A nanobody against a colicin/pyocin immunity protein

The starting design is a 122-residue nanobody that sits against a mostly helical surface of its target, a colicin/pyocin immunity protein from Betaproteobacteria. Nothing here has been measured: all structures and effects on binding are computed.

Target sequence: MNYLTYEAYLDEVTTLLTELYDLDDDAAIKLVMDAQEAEYFSPHDDHEEMRTLERAKEDAVALYQAKQNRNQTQHKQQLRVKGKKRT

Starting nanobody: QVQLQESGGGLVQPGGSLRLSCSASGSISSISRMGWYRQALGKQRELVANIGVLGAAKYIDSVKGRFTISRDNAKNMVYLQMNSLKPEDTAVYFCNARRYSFGDDPGVIEYWGQGTQVTVSS

Co-folded model of the target and the binder:
Amino acid sequence: MNYLTYEAYLDEVTTLLTELYDLDDDAAIKLVMDAQEAEYFSPHDDHEEMRTLERAKEDAVALYQAKQNRNQTQHKQQLRVKGKKRT
Amino acid sequence: QVQLQESGGGLVQPGGSLRLSCSASGSISSISRMGWYRQALGKQRELVANIGVLGAAKYIDSVKGRFTISRDNAKNMVYLQMNSLKPEDTAVYFCNARRYSFGDDPGVIEYWGQGTQVTVSS
């Protein structure tokens, strides 16, 4: 049917993060921008049929789960961040 | 550009009901949240409720159980059903729409209607 534009898709994922997980706007924007920078959304940008409301919810869940995993790893390390990012 | 037009305000007795409507026009397919704020005389504008594209709603505590926000994406409408109205609900109610920007200037972009008066007379 009608598909979201790429920008509207990122907006929807961001909105769902704030609504499903009670993230503030800045935290949700950062998650989505970090994912974009890591090429997570490249298939969505290339293929309009992937930009559906159903998939946006799946992506919000996936990005939040990845955030929680990174937080758990960083907590265990308790180290200066600059040289210890997830490499 | 997004334009918002409210309707449905008016004068009602305590315990009564009103339904506010907001019509959105323009580039609305990118709007992430729509909602309602209110401003009583001499006070700051405060959130009342908002709703996302998939229908997830949030309310401030003082209206929970009394107000219901809903959204019709096909008609580009947002509604606020206000039941069990109290004098404390007297305010100008503003429709709001939001979207996120992710480019060089990331952040939140907001749009506002002109407002509709709700008066709950004691």

Numbering runs sequentially along each chain and follows no antibody scheme. In the binder's CDR1, Ser32 rests on target Asp11, while Arg33 lies against target Thr15 and hydrogen bonds to Thr18. In CDR2, Val53 and Leu54 touch target Glu12 and Leu53, respectively. CDR3 sets Phe102 among target Leu10, Asp11, Ile29, Val32 and Met33, and surrounds target Asp25 with Arg98, Tyr100 and Val108. Every swap is made in the binder, and each mutant is compared with its parent, the best design so far.

Relative to the parent, Phe102Thr + Gly107Ile makes the predicted interaction much weaker. No reliable pose emerges, so the explanation rests on the old contacts. Small, polar threonine probably cannot cover the largely hydrophobic target patch beneath the Phe102 ring. Isoleucine also adds bulk where glycine only grazes target Ile29, and either swap could be responsible.

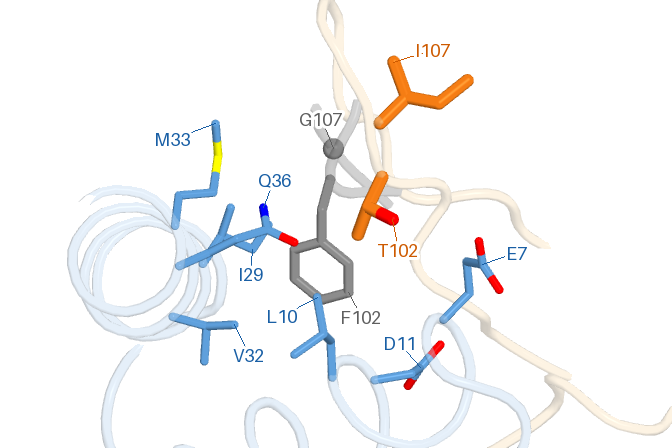
Phe102Thr + Gly107Ile laid onto the parent's pose near target Leu10, Ile29, Val32 and Met33, with old side chains gray, new ones orange and target residues blue. Throughout, dashed lines are the polar contacts of just the one model drawn; the text follows the consensus of the predictions, so the two can differ.

If Ser32Thr + Arg99Asn is introduced, the computed verdict is severe impairment. The mutant finds no dependable placement. In the parent, Ser32 lies against target Asp11, where an extra methyl group might crowd it. Arg99 only brushes that aspartate, but its positive charge may suit the acidic surroundings.

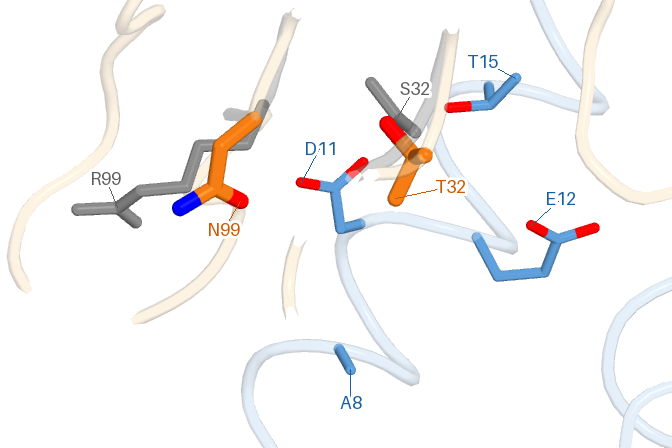
Ser32Thr + Arg99Asn laid onto the parent's pose beside target Asp11, Glu12 and Thr15.

The Arg99Lys + Phe102Ile mutant is predicted to perform far worse than the parent. Its position on the target is uncertain, even though lysine preserves the charge and isoleucine the hydrophobicity. Shape may therefore matter at one or both sites, since neither reproduces the flat group it replaces.

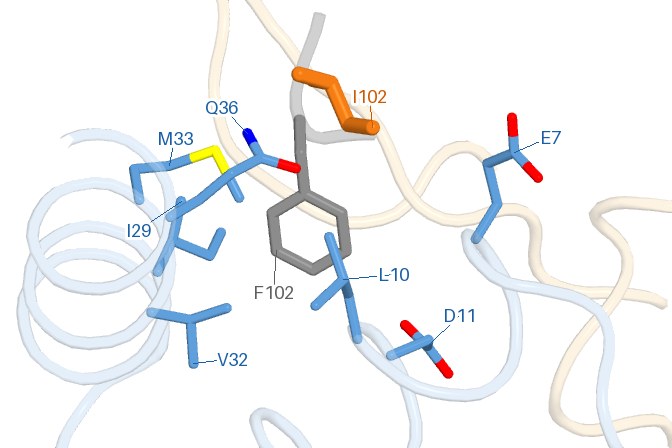
Phe102Ile and target Leu10, Ile29, Val32 and Met33.

For Ile31Tyr + Gly52Thr, the modelled consequence is a gain in binding. Neither original residue has a steady contact, whereas Tyr31 lightly touches target Asp11 and Thr52 grazes target Leu53. The backbone of binder Ser32 now hydrogen bonds to target Asp11, and binder Arg33 forms a salt bridge with target Glu12, although binder Val53 leaves that glutamate. The benefit may come from resettling the loops. Both swaps are carried forward.

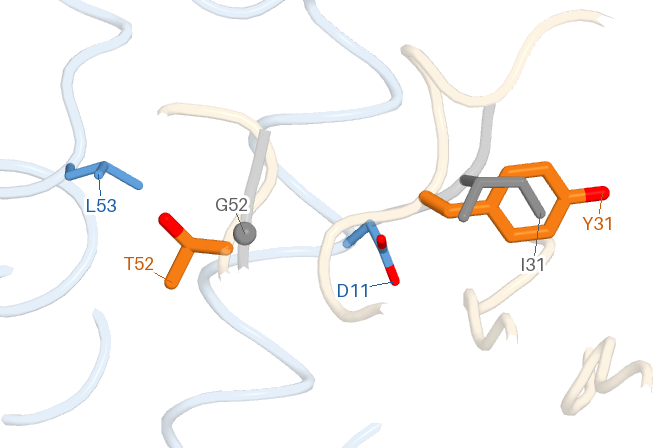
Ile31Tyr + Gly52Thr near target Asp11 and Leu53, with the old binder laid onto the new pose.

Thr52Asn + Ser101Glu makes the predicted interaction neither appreciably stronger nor weaker. Asn52 keeps the light touch on target Leu53 and adds another on Glu12, while position 101 has no steady contact as serine or glutamate. Such peripheral positions seem to allow some latitude. The parent is retained.

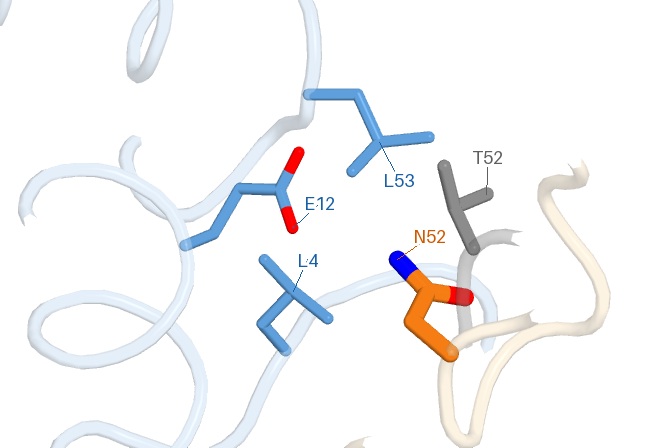
Thr52Asn near target Leu4, Glu12 and Leu53.

With Arg99Asn + Val108Ile, the computed verdict is a large impairment. The local contacts hardly explain it: position 99 still brushes target Asp11, and position 108 still rests on target Asp25. Elsewhere, binder Arg33 trades its salt bridge with target Glu12 for a hydrogen bond to Thr18, and binder Leu54 leaves target Leu4. Arg99Asn has now appeared in two poor mutants, which casts suspicion on it without isolating it.

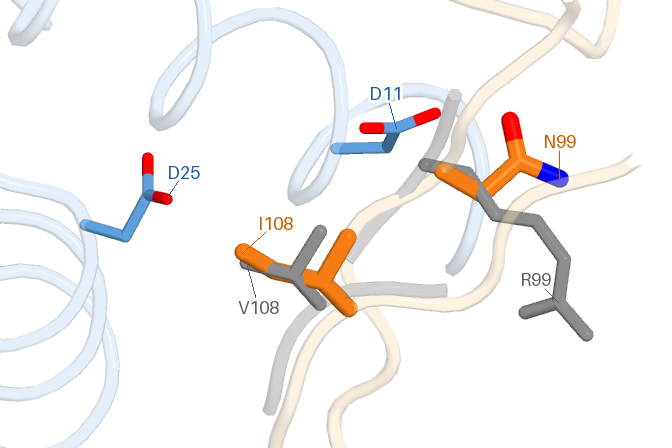
Arg99Asn + Val108Ile beside target Asp11 and Asp25.

Against the target, Leu54Phe + Phe102Gln is expected to perform far worse than the parent. No convincing complex is obtained. Glutamine puts a polar amide where the ring lies on target Leu10, Val32 and Met33, probably a poor match. The larger Phe54 may also fit badly where leucine meets target Leu4 and Leu53.

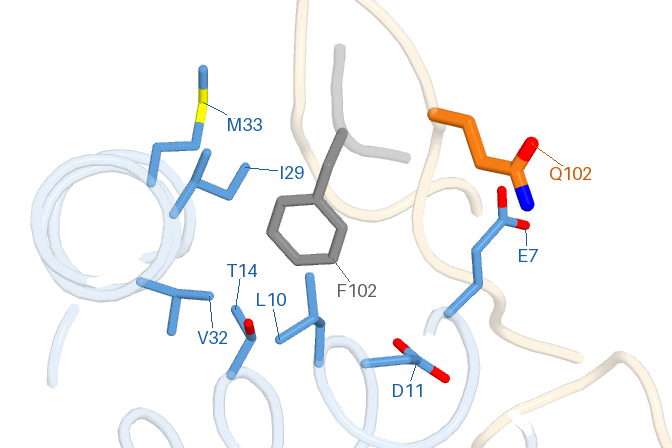
Phe102Gln laid onto the parent's pose among target Leu10, Thr14, Val32 and Met33.

Val53Leu brings a predicted gain in complex formation. Valine touches target Leu4, whereas the longer leucine lies against target Glu12 and Leu53, plausibly a better nonpolar fit. Binder Ser32 gains a hydrogen bond to the backbone of target Asp11 and contact with Thr15. Binder Arg33 exchanges target Glu12 for Thr18, and binder Leu54 and Phe102 lose contact with target Leu4 and Asp11, respectively. A single swap accounts for all of this, and it joins the parent.

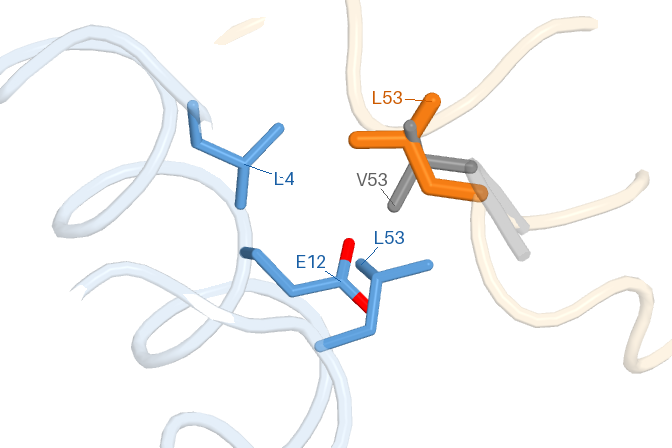
Val53Leu near target Leu4, Glu12 and Leu53, with the old binder laid onto the new pose.

Compared with this parent, Ser32Asp + Leu53Val greatly weakens the predicted interaction. The mutant has no well-defined pose. Ser32 hydrogen bonds to target Asp11 and Thr15 and sits against Glu12, so aspartate would bring a negative charge beside two others. The second swap also undoes the favorable leucine.

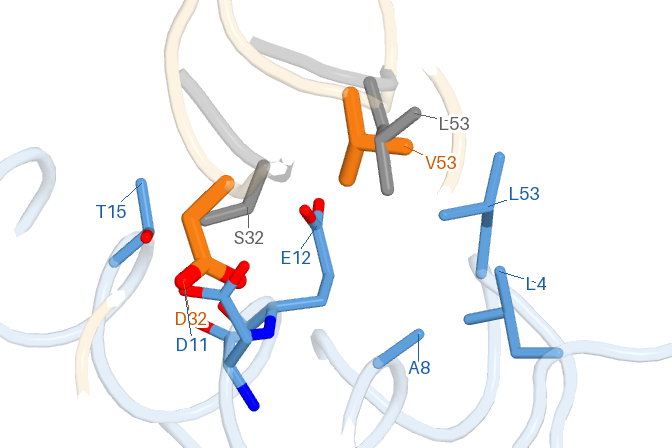
Ser32Asp + Leu53Val laid onto the parent's pose near target Asp11, Glu12, Thr15 and Leu53.

If Ser30Gly + Arg99Gly is introduced, modelled binding is badly impaired. The contacts do not show why. Both positions still skim target Asp11, Gly30 also brushes target Ala8, and binder Tyr100 even gains packing against that aspartate. Two glycines may loosen the loops, or the arginine's charge may be missed.

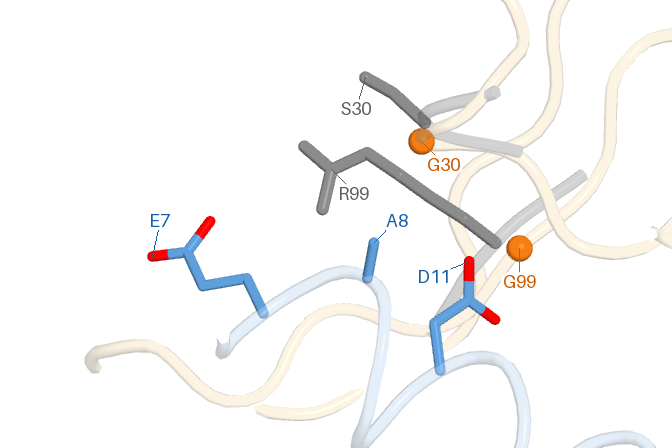
Ser30Gly + Arg99Gly near target Glu7, Ala8 and Asp11.

The Lys58His mutant is predicted to perform on par with the parent. Lysine forms a salt bridge with target Glu19, and histidine substitutes a hydrogen bond, suggesting that a polar partner suffices here. Binder Tyr100 gains packing on target Asp11, while binder Ser32 loses its bond to that residue's backbone. The parent keeps lysine.

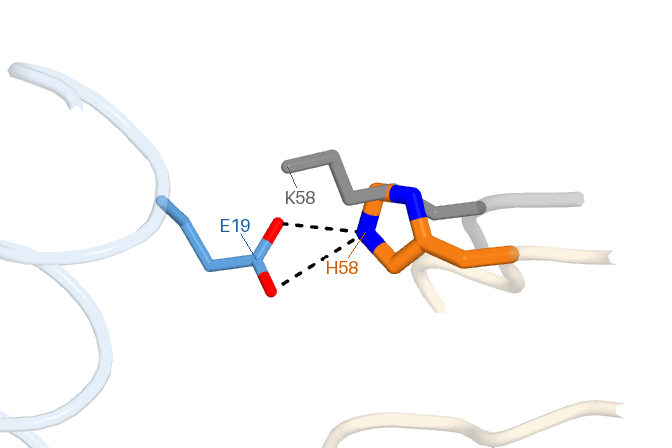
Lys58His beside target Glu19.

For Tyr100Lys, the computed consequence is a large loss of binding. Tyrosine lies across target Thr14, Thr15, Asp25 and Ile29 and hydrogen bonds to Asp25. Lysine keeps the backbone bond to target Asp11, forms a salt bridge with Asp25 and hydrogen bonds to Thr15, but packs only against Thr14 and Ile29. Binder Phe102 also loses target Met33. An attractive charge pair apparently cannot replace the broad, rigid ring.

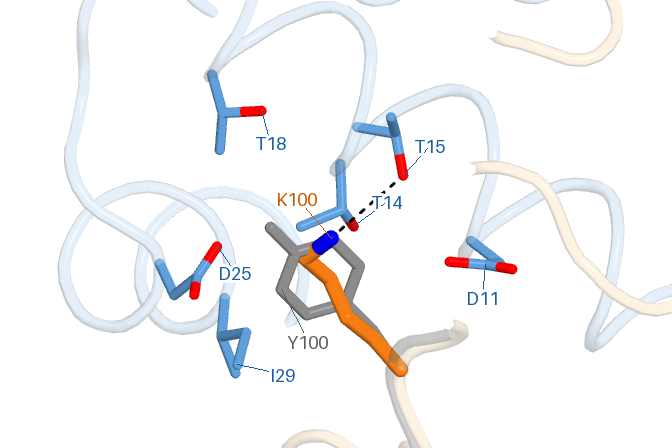
Tyr100Lys among target Thr14, Thr15, Asp25 and Ile29.

Relative to the parent, Lys58Leu + Arg99Lys makes the predicted interaction far weaker. No trustworthy pose is found. Leucine can offer target Glu19 neither a salt bridge nor a hydrogen bond. However, every mutant so far lacking Arg99 has fared badly, so position 58 cannot be assigned the blame alone.

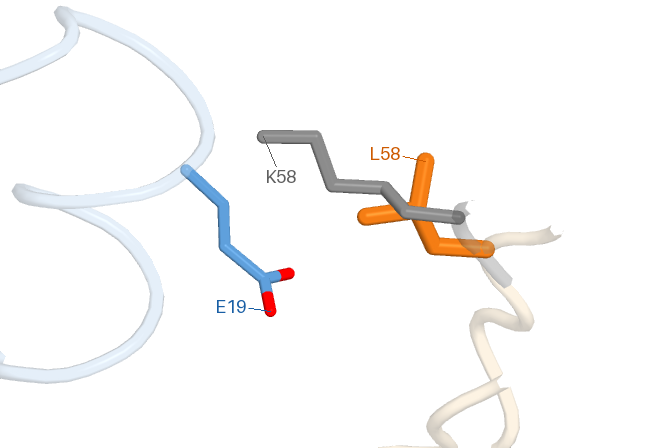
Lys58Leu beside target Glu19.

With Leu53Asp + Phe102Val, the modelled verdict is impairment. Binder Asp53 abandons target Glu12 and Leu53 for Leu4, perhaps repelled by the glutamate. Val102 still touches target Leu10, Ile29, Val32 and Met33 and adds a backbone hydrogen bond to Gln36, but no longer reaches Thr14. Binder Ser32 loses its bond to the backbone of target Asp11, and binder Arg33 switches from target Thr18 to Glu12. The decline is milder than in the earlier Phe102 mutants, so a smaller hydrophobic residue may partly serve.

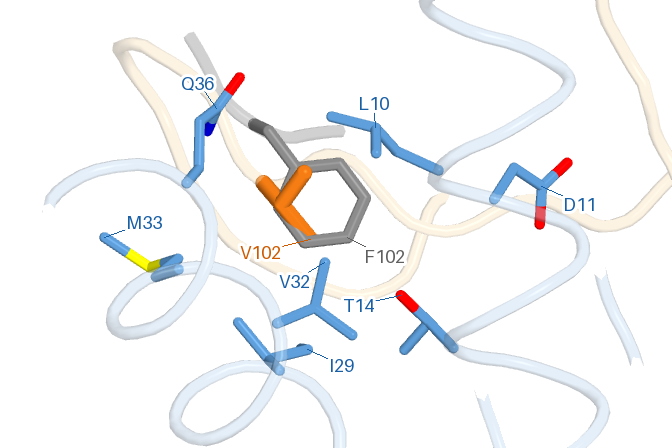
Phe102Val among target Leu10, Thr14, Ile29, Val32, Met33 and Gln36.

The Ser32Asp + Pro106Arg mutant is expected to perform much worse than the parent. Asp32 retains its backbone hydrogen bond to target Asp11 but loses serine's other hydrogen bonds and sits close to the like charge of target Glu12. Binder Leu53 also loses contact with that glutamate. Arg106 keeps proline's contact with target Met33 and adds Ile29. Repulsion at position 32 is the likelier cause, though removing proline could also alter CDR3.

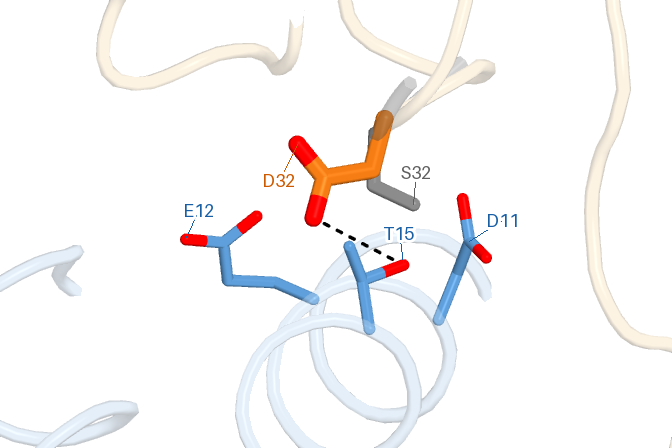
Ser32Asp beside target Asp11, Glu12 and Thr15.

For Leu54Gly + Ala57Pro, the predicted consequence is a gain in binding. The contacts do not account for it. Leu54 rests on target Leu16 and Leu53, whereas glycine only grazes target Glu12 and Leu53. Position 57 has no steady contact before or after, and binder Leu53 loses target Glu12. Glycine may ease a turn in CDR2 while proline stiffens the backbone nearby, but their contributions cannot be separated. Both swaps are kept.

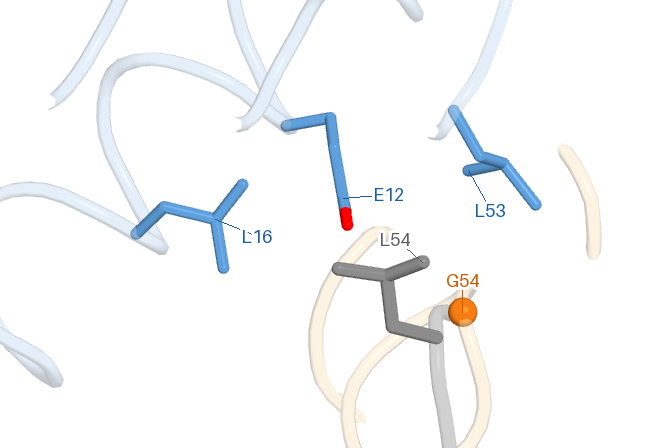
Leu54Gly near target Glu12, Leu16 and Leu53.

The best design overall thus carries Ile31Tyr + Gly52Thr + Val53Leu + Leu54Gly + Ala57Pro. It is predicted to bind far better than the starting nanobody, with moderate confidence in the modelled interface.

Final nanobody: QVQLQESGGGLVQPGGSLRLSCSASGSISSYSRMGWYRQALGKQRELVANITLGGAPKYIDSVKGRFTISRDNAKNMVYLQMNSLKPEDTAVYFCNARRYSFGDDPGVIEYWGQGTQVTVSS

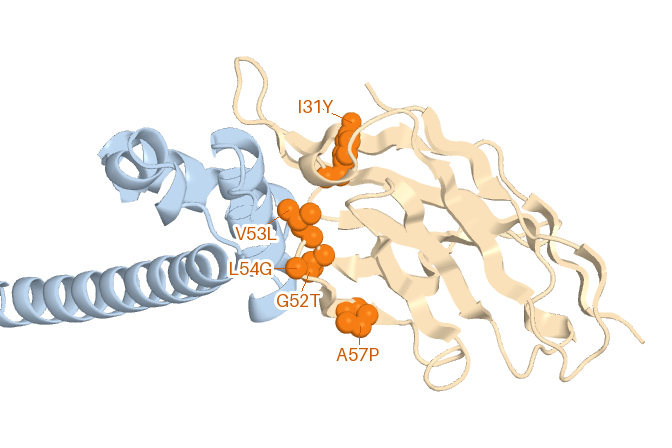
The whole final complex, with the target pale blue, the binder pale orange and side chains that differ from the start as orange spheres.

Against this target, the predictions favor a binder that combines aromatic packing with polar partners for the acidic residues. In CDR3, they favor tyrosine at 100, spanning target Thr14, Thr15 and Ile29 and hydrogen bonding to Asp11 and Asp25, and phenylalanine at 102 over target Leu10, Ile29, Val32 and Met33. Binder Arg98 pairs with target Asp25, while binder Val108 and Pro106 rest on target Asp25 and Met33, respectively. In CDR1, a small hydroxyl-bearing serine at 32 suits target Asp11 and Thr15, and binder Arg33 reaches target Thr18 and Glu19. In CDR2, the predictions favor leucine at 53 against the target's own Leu53, and lysine or histidine at 58 facing target Glu19.

They disfavor trading the Tyr100 ring for lysine. Less directly, because the swaps come in pairs, they argue against acidic side chains at binder positions 32 and 53, smaller or polar residues at 102, and any of the replacements tried for Arg99, despite its slight contact. The predicted gains come from reshaping CDR1 and CDR2 while leaving CDR3 intact.